# Shaping a minibinder for a DUF930 domain

Our target was a DUF930 domain-containing protein from Hyphomicrobiales. The binding site combined a largely nonpolar face on its helices with a neighboring strand and its C-terminal tail, all ringed by arginines.

The target sequence: MIALSLLAPSLVPRSFADDARTRASLQRLDLQMRLEQVCDLEAMERIGHETSLYRPDRAKSDVISHPKHLGDILSASGAAFRSGGRWYALSFICKASADHLKVLTFDYRIGDVIPEAKWTDYGLWR

The starting binder, three helices in 64 residues: MDELFNFPFFQLLIFLIRVVDENGLSDDILEEFYDILEKHLSTGDFEELDEEKEALIKRRLKKK

Here is the predicted structure of the unmutated complex.
């Protein structure tokens, strides 16, 4: 039997992409939707890992503007993430493997808090 | 698949799976989650969906 549950207790969250059940769930999505989801998951992981200011619990690439699908690259200049009951503007460029199950590169920039008055128009919620 | 299904459902499912795996919870929590999701798909009340998902997790952690 191969047991792959040897994750040491750690302060760093486990990557979603390393989890077999997450990968199986991604495989149920078509390739275009899969690219959006795997990149959005990576955004939350990276922001939560690399900052102490944010604990992202939602991310959406299609918020302020539509993301661009360029093969295995998702370019999202109008994304957002939620942390602490607030939504923040986010831009990222995400390249995934050809099966869109793993993120190969991810670069991002966190923007300003999105005013609550704009949330409904952007499809955001408290 | 529409925007409701794509955007809130998948991330909630993935987070719930992580909670299940990390706390040794039973997979039947996923069926309760699908019932919660189905209840809210017609209303589009994402805030209530988030609240009920959190309440489900808290309930199952106490029963553990």
């Amino acid at each position: 039997m191969i047991a792959l549950s040897l994750l040491a207790p750690s302060l760093v969250p486990r990557s979603f992409a390393d989890d077999a059940r997450t990968r199986a769930s991604l495989q149920r999505l078509d390739l275009q939707m899969r690219l959006e989801q795997v990149c959005d998951l990576e955004a939350m992981e990276r922001i939560g890992h690399e900052t102490s200011l944010y604990r992202p619990d939602r991310a959406k690439s299609d918020v302020i503007s539509h993301p661009k699908h360029l093969g295995d690259i998702l370019s999202a200049s109008g994304a957002a993430f939620r942390s602490g009951g607030r939504w923040y503007a986010l831009s990222f460029i995400c390249k995934a493997s050809a099966d869109h199950l793993k993120v190969l590169t991810f670069d991002y920039r966190i923007g300003d808090v999105i005013p609550e008055a704009k949330w409904t128009d952007y499809g955001l919620w408290r | 698949m529409d925007e409701l299904f794509n955007f809130p459902f998948f991330q909630l499912l993935i987070f719930l799976i992580r909670v299940v795996d990390e706390n040794g919870l039973s997979d039947d929590i996923l069926e309760e989650f699908y019932d919660i999701l189905e209840k809210h798909l017609s209303t589009g009340d994402f805030e209530e969906l988030d609240e009920e998902k959190e309440a489900l997790i808290k309930r199952r952690l106490k029963k553990k």

Nothing here was measured: the structures were predicted, and each binding outcome reflects a model's assessment of the interface.

At the start, the binder's first helix laid F10, I14 and F15 across the target's helical face, while its third helix met the target's R58, R82, W125 and R126. Each design was built on the best one so far, the baseline, and compared with it.

## The flanks of the interface

We began with L30F and D50E. The binder's L30 only grazed the target's R21, while D50 formed salt bridges with the target's R58 and R82 and a hydrogen bond with its W125. Introduced into the binder, the pair gave an improved predicted affinity and became the baseline. F30 now rested against the arginine, E50 kept the aspartate's partners, and the binder's Q11 reached the target's R58. A broader ring or a longer acid could each have helped.

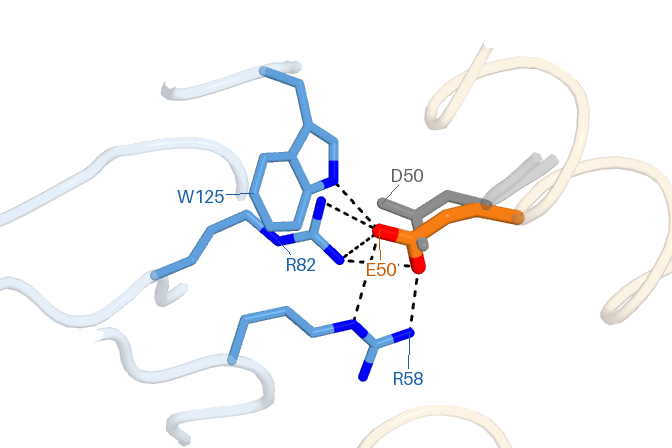
D50E with the target's R58, R82 and W125, showing the old side chain in gray, the new one in orange and target residues in blue. Here and below, any dashes link polar atoms that lie close in one sampled model; the text goes by what most predictions agree on, which may be fewer bonds.

Next came F5Q and F7P. The binder's F5 lay against the target's R28, and F7 against its K60 and W125. Here's what these did: they raised predicted affinity, and both were kept. Q5 hydrogen-bonded to the backbone of the target's R28 and touched its L29, while P7 met its M33. Proline often suits a helix's first turn, so this end may have settled more neatly.

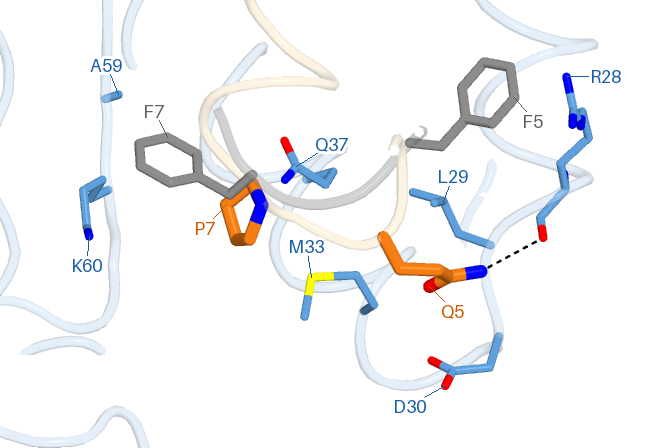
F5Q and F7P among target residues including R28, L29, M33 and K60.

## Helix 3 and the target's tail

V20A shortened a binder residue that brushed the target's R21, and K53R replaced a lysine near the target's like-charged R58. Now, when it came to this pair, modelled binding got much worse. The binder took a different pose, with neither new residue in steady contact. Such marginal contacts did not explain so large a loss.

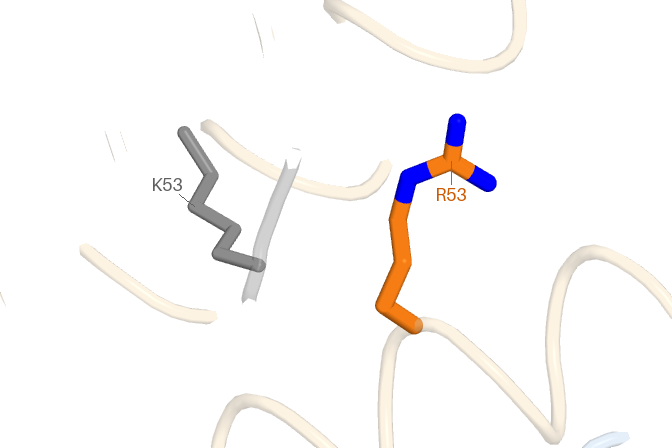
K53R, with the old binder overlaid on the new pose.

E47Q removed the charge from a binder glutamate lying against the target's R126, and K62E reversed a charge with no lasting target contact. Together they gave a severely compromised predicted affinity. The model could not place the binder reliably, leaving no new contacts to read and either mutation a possible cause.

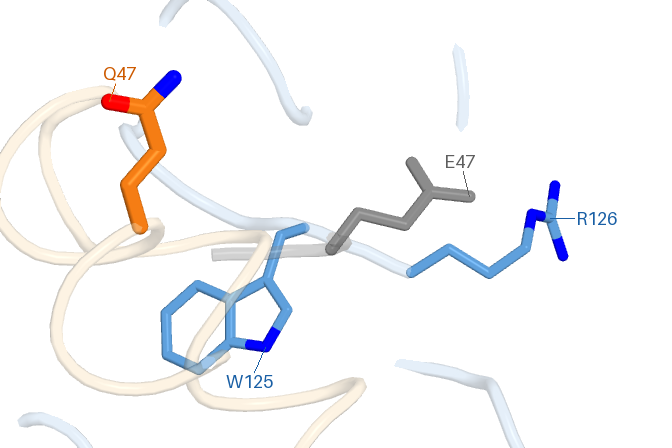
E47Q overlaid on the baseline pose, beside the target's W125 and R126.

E47Q, facing the target's R126, was then paired with F15Q. The binder's F15 sat against the target's F16, M44 and D57. These mutations sharply lowered predicted affinity, and no dependable pose emerged. Putting a polar amide in place of a ring on a mostly nonpolar patch was plausibly costly, though that change was not isolated.

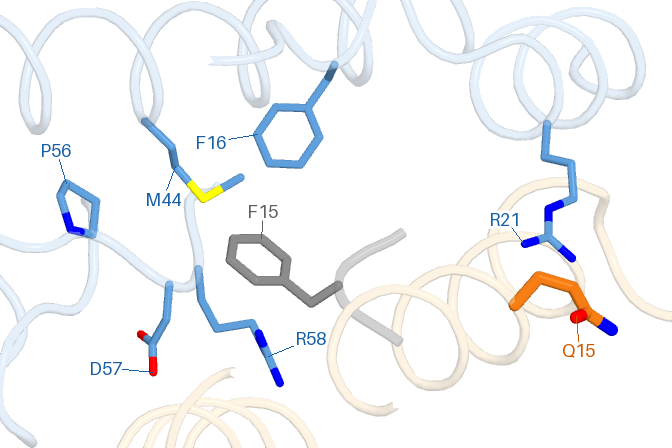
F15Q overlaid on the baseline pose, with target residues including F16, M44 and D57.

The next design joined E47Q, beside the target's R126, to Y34F, which took the hydroxyl from a binder tyrosine skimming the target's R28. Computed binding got far worse, with the placement again uncertain. The recurring E47Q looked suspect on this baseline, but it had always come with another mutation.

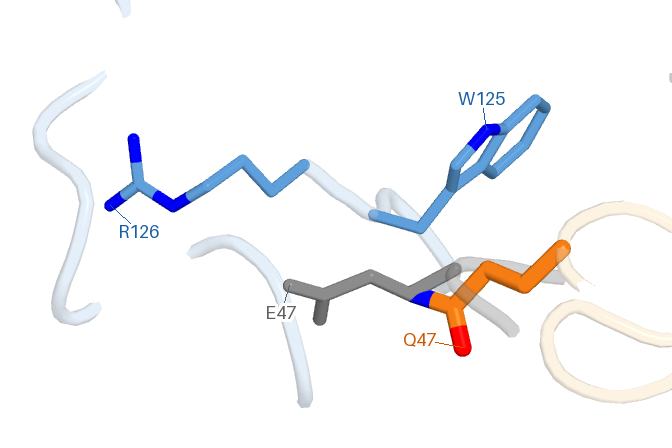
E47Q overlaid on the baseline pose, near the target's W125 and R126.

E47F and E50K replaced the binder acids facing the target's R126 and its R58, R82 and W125, respectively. The resulting predicted affinity was badly compromised, and the model found no convincing arrangement. A lysine at binder position 50 would confront arginines with their own charge, a likely source of repulsion.

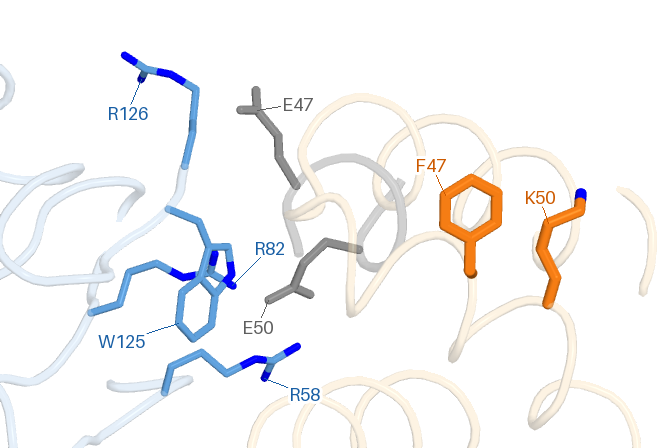
E50K and E47F overlaid on the baseline pose, with the target's R58, R82, W125 and R126.

## Helix 1 and the surrounding aromatics

The binder's F10 nestled among the target's S25, L26, L29 and Q37, and L12 leaned on its R58. Here's what F10W and L12M did: they left predicted affinity essentially unchanged, so the baseline stayed. W10 kept those neighbors, hydrogen-bonded to the target's S25 and reached its L41, while M12 made only glancing contact. The binder's P7 and Q11 gained hydrogen bonds to the target's Q37, but Q11 lost the target's M44 and I14 lost its L41. Gains and losses seemed to cancel.

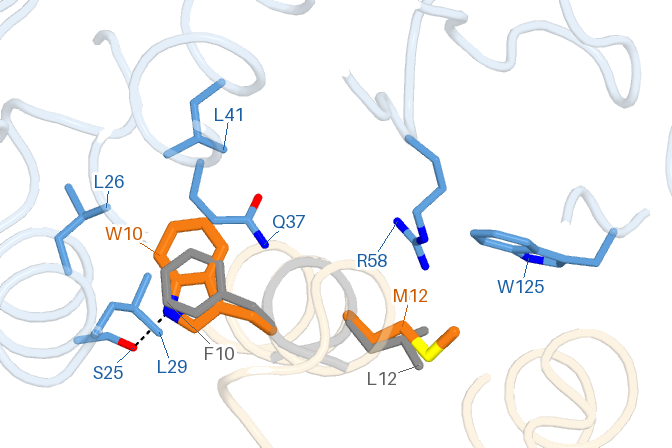
F10W and L12M with target residues including S25, L26, L29, Q37 and R58.

Then came H40Y, at a binder position without steady target contact, and F46Y, where the ring lay on the target's W125. For this pair, predicted binding got better, and both were carried forward. Y46 stayed on the tryptophan and Y40 stayed off the target. The binder's Q11 gained a hydrogen bond to the target's Q37, although other contacts slipped. The benefit may have been indirect, since neither tyrosine found a new partner.

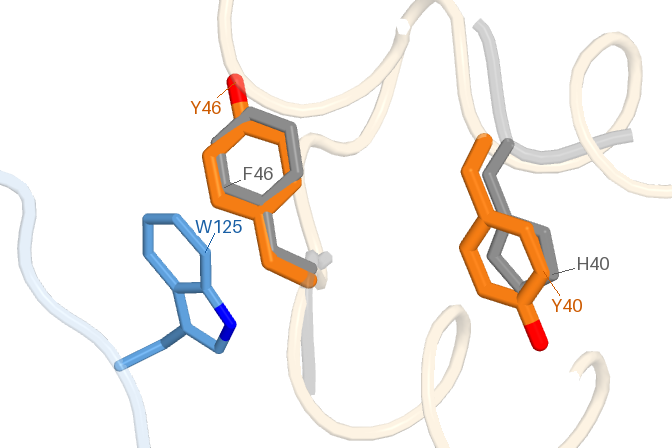
F46Y and H40Y, with the target's W125.

P7A and F30Y followed. The binder's P7 touched the target's M33 and hydrogen-bonded through its backbone to the target's Q37, while F30 covered the target's R21. The combination gave a greatly weakened predicted affinity and no trustworthy pose. Losing proline's rigidity might have loosened the start of the helix, but the added hydroxyl could also have mattered.

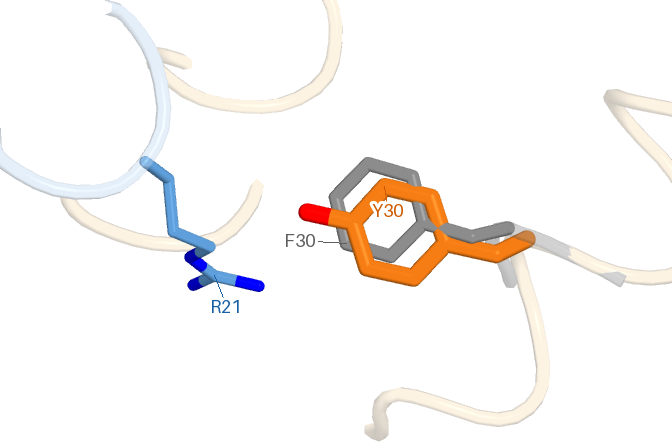
F30Y overlaid on the baseline pose, beside the target's R21.

L4E changed a binder leucine resting on the target's R28, and F10Y altered the ring among the target's S25, L26, L29 and Q37. They lowered predicted affinity steeply, leaving the pose unresolved. Tryptophan had fitted at binder position 10, so bulk alone was an unlikely cause. A poorly placed hydroxyl or the lost leucine seemed more plausible.

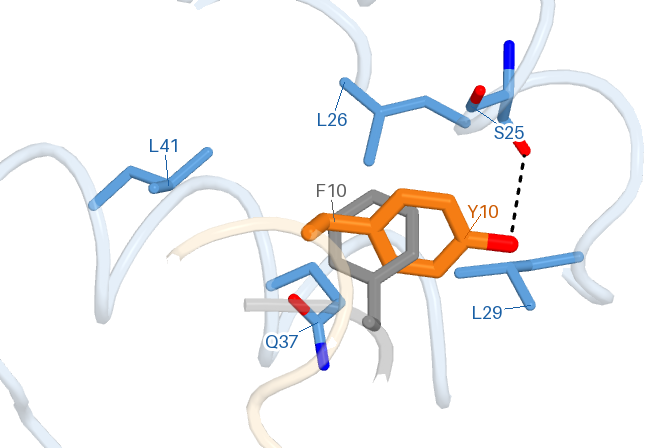
F10Y with the target's S25, L26, L29, Q37 and L41.

We moved along the helix to I14Y and R18A. The binder's I14 fitted against the target's F16, T22 and L41, while R18 lay on its F16 and formed a salt bridge with its E45. Modelled binding got much worse. Y14 hydrogen-bonded to that glutamate, but A18 lost contact, and the binder's F10 and F15 came away from the target's L29 and F16, respectively. The new bond apparently could not offset a lost salt bridge and disturbed packing.

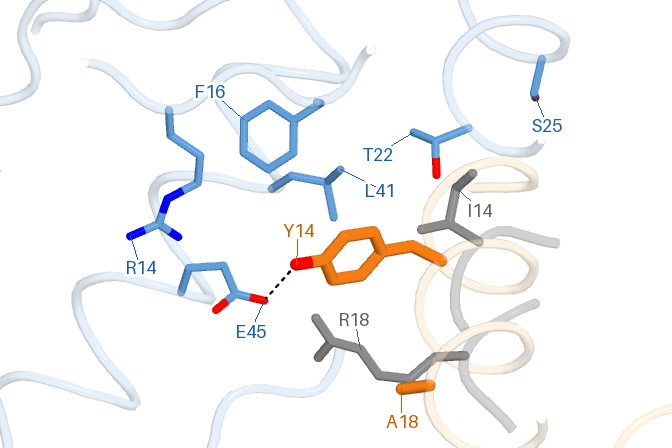
I14Y and R18A with target residues including F16, T22, L41 and E45.

## The charged rim and W125

E47D shortened the binder acid beside the target's R126, and E50Y replaced the one held by its R58, R82 and W125. Introduced together, they gave a strongly compromised predicted affinity. D47 actually gained a salt bridge with the target's R126, but Y50 merely brushed its D57 and R58. Losing the salt bridges at binder position 50 probably outweighed the gain.

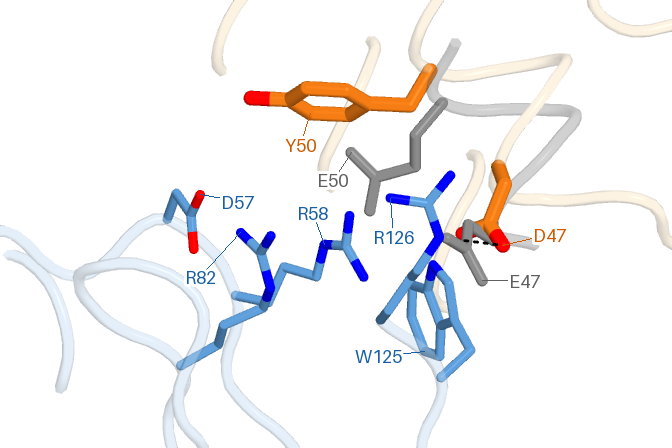
E50Y and E47D with the target's D57, R58, R82, W125 and R126.

R18I changed the binder arginine that met the target's F16 and E45, and Y34E replaced the tyrosine at the edge of the target's R28. The pair cut predicted affinity heavily. I18 touched the target's F16 and D19 but could form no salt bridge, and E34 found no steady partner. As with alanine, the missing positive charge at binder position 18 was a reasonable suspect.

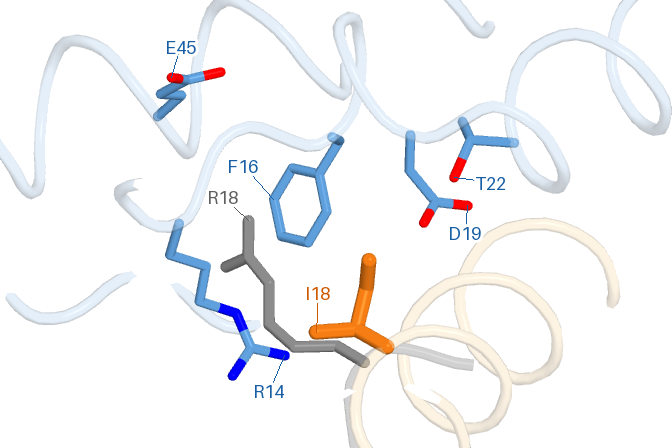
R18I with target residues including F16, D19 and E45.

The binder's P8 sat against the target's W125, while I36 made no lasting contact. When it came to P8V and I36L, predicted binding got better, making this the new baseline. V8 stayed on the tryptophan and L36 remained off the target, while the binder's Q11 and L12 actually lost contacts. The interface offered no clear explanation; perhaps the binder's own helices were better supported.

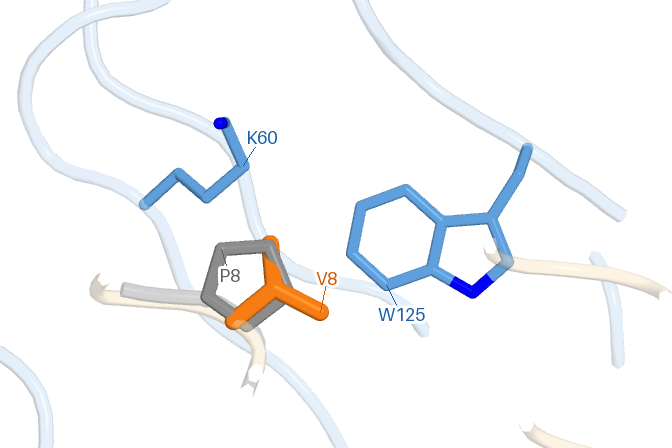
P8V with the target's K60 and W125.

Y34F and E47Q then returned on this baseline, where the binder's Y34 hydrogen-bonded to the target's R28 and E47 still lay against its R126. This time predicted affinity was conserved, and the baseline stood. Q47 held its contact, F34 lost contact, and the binder's D2 lost its salt bridge with the target's R28. The same pair had earlier left the binder without a reliable pose, so the intervening mutations may have made it more tolerant.

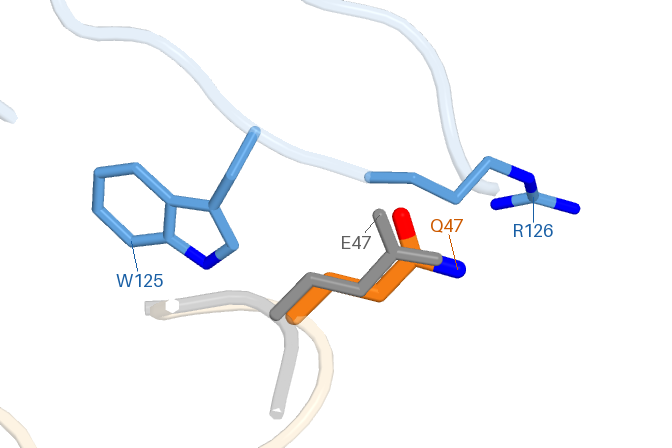
E47Q with the target's W125 and R126.

Q11V and E50I made two polar binder residues nonpolar. Q11 touched the target's M44 and hydrogen-bonded to the backbone of its A59, while E50 engaged its R58, R82 and W125. The mutations lowered predicted affinity drastically, and the model settled on no credible pose. Neither branched hydrocarbon could supply those polar interactions, which likely helped position the binder.

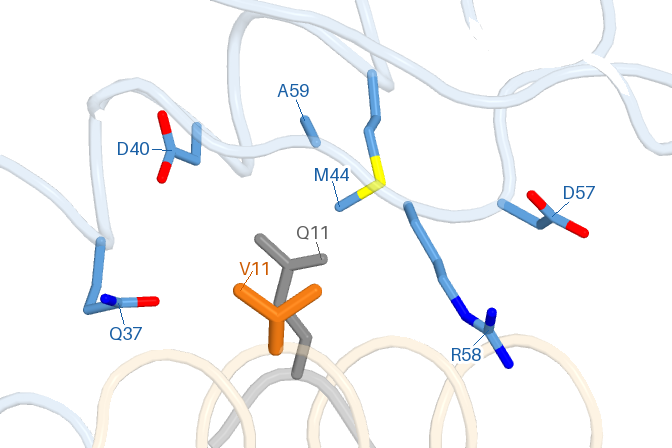
Q11V with target residues including Q37, M44 and A59.

## What this target asks of a binder

The best design carried F5Q, F7P, P8V, L30F, I36L, H40Y, F46Y and D50E. Its interface was confidently modelled, and its predicted binding was far better than the starting binder's.

Its sequence: MDELQNPVFFQLLIFLIRVVDENGLSDDIFEEFYDLLEKYLSTGDYEELEEEKEALIKRRLKKK

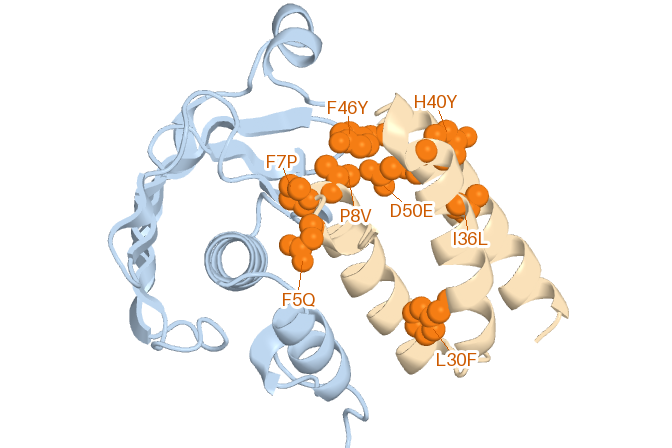
The final complex, with the target in pale blue, the binder in pale orange and side chains that differ from the start as orange spheres.

Mutations always came in pairs, so the preferences at single positions are inferences. The predictions favored a nonpolar center on the binder: phenylalanine or tryptophan at 10 against the target's L26 and L29, with I14 and F15 over the target's F16, L41 and M44. They also favored polar anchors: glutamine at binder position 11 for the target's A59 backbone, arginine at 18 for its E45, and an acid at 50 for its R58 and R82.

Around the edge, the favored binder had Q5 at the target's R28 backbone, P7 near the start of helix 1, F30 against the target's R21, and V8 and Y46 against its W125. The charge at binder position 47 proved dispensable in the model, at least on the best design.

The predictions argued against removing the charge at binder position 18 or 50, making 15 polar, making 11 nonpolar, or putting tyrosine at 10 or 14. An extra hydrogen bond or salt bridge did not rescue designs that gave up the established anchors.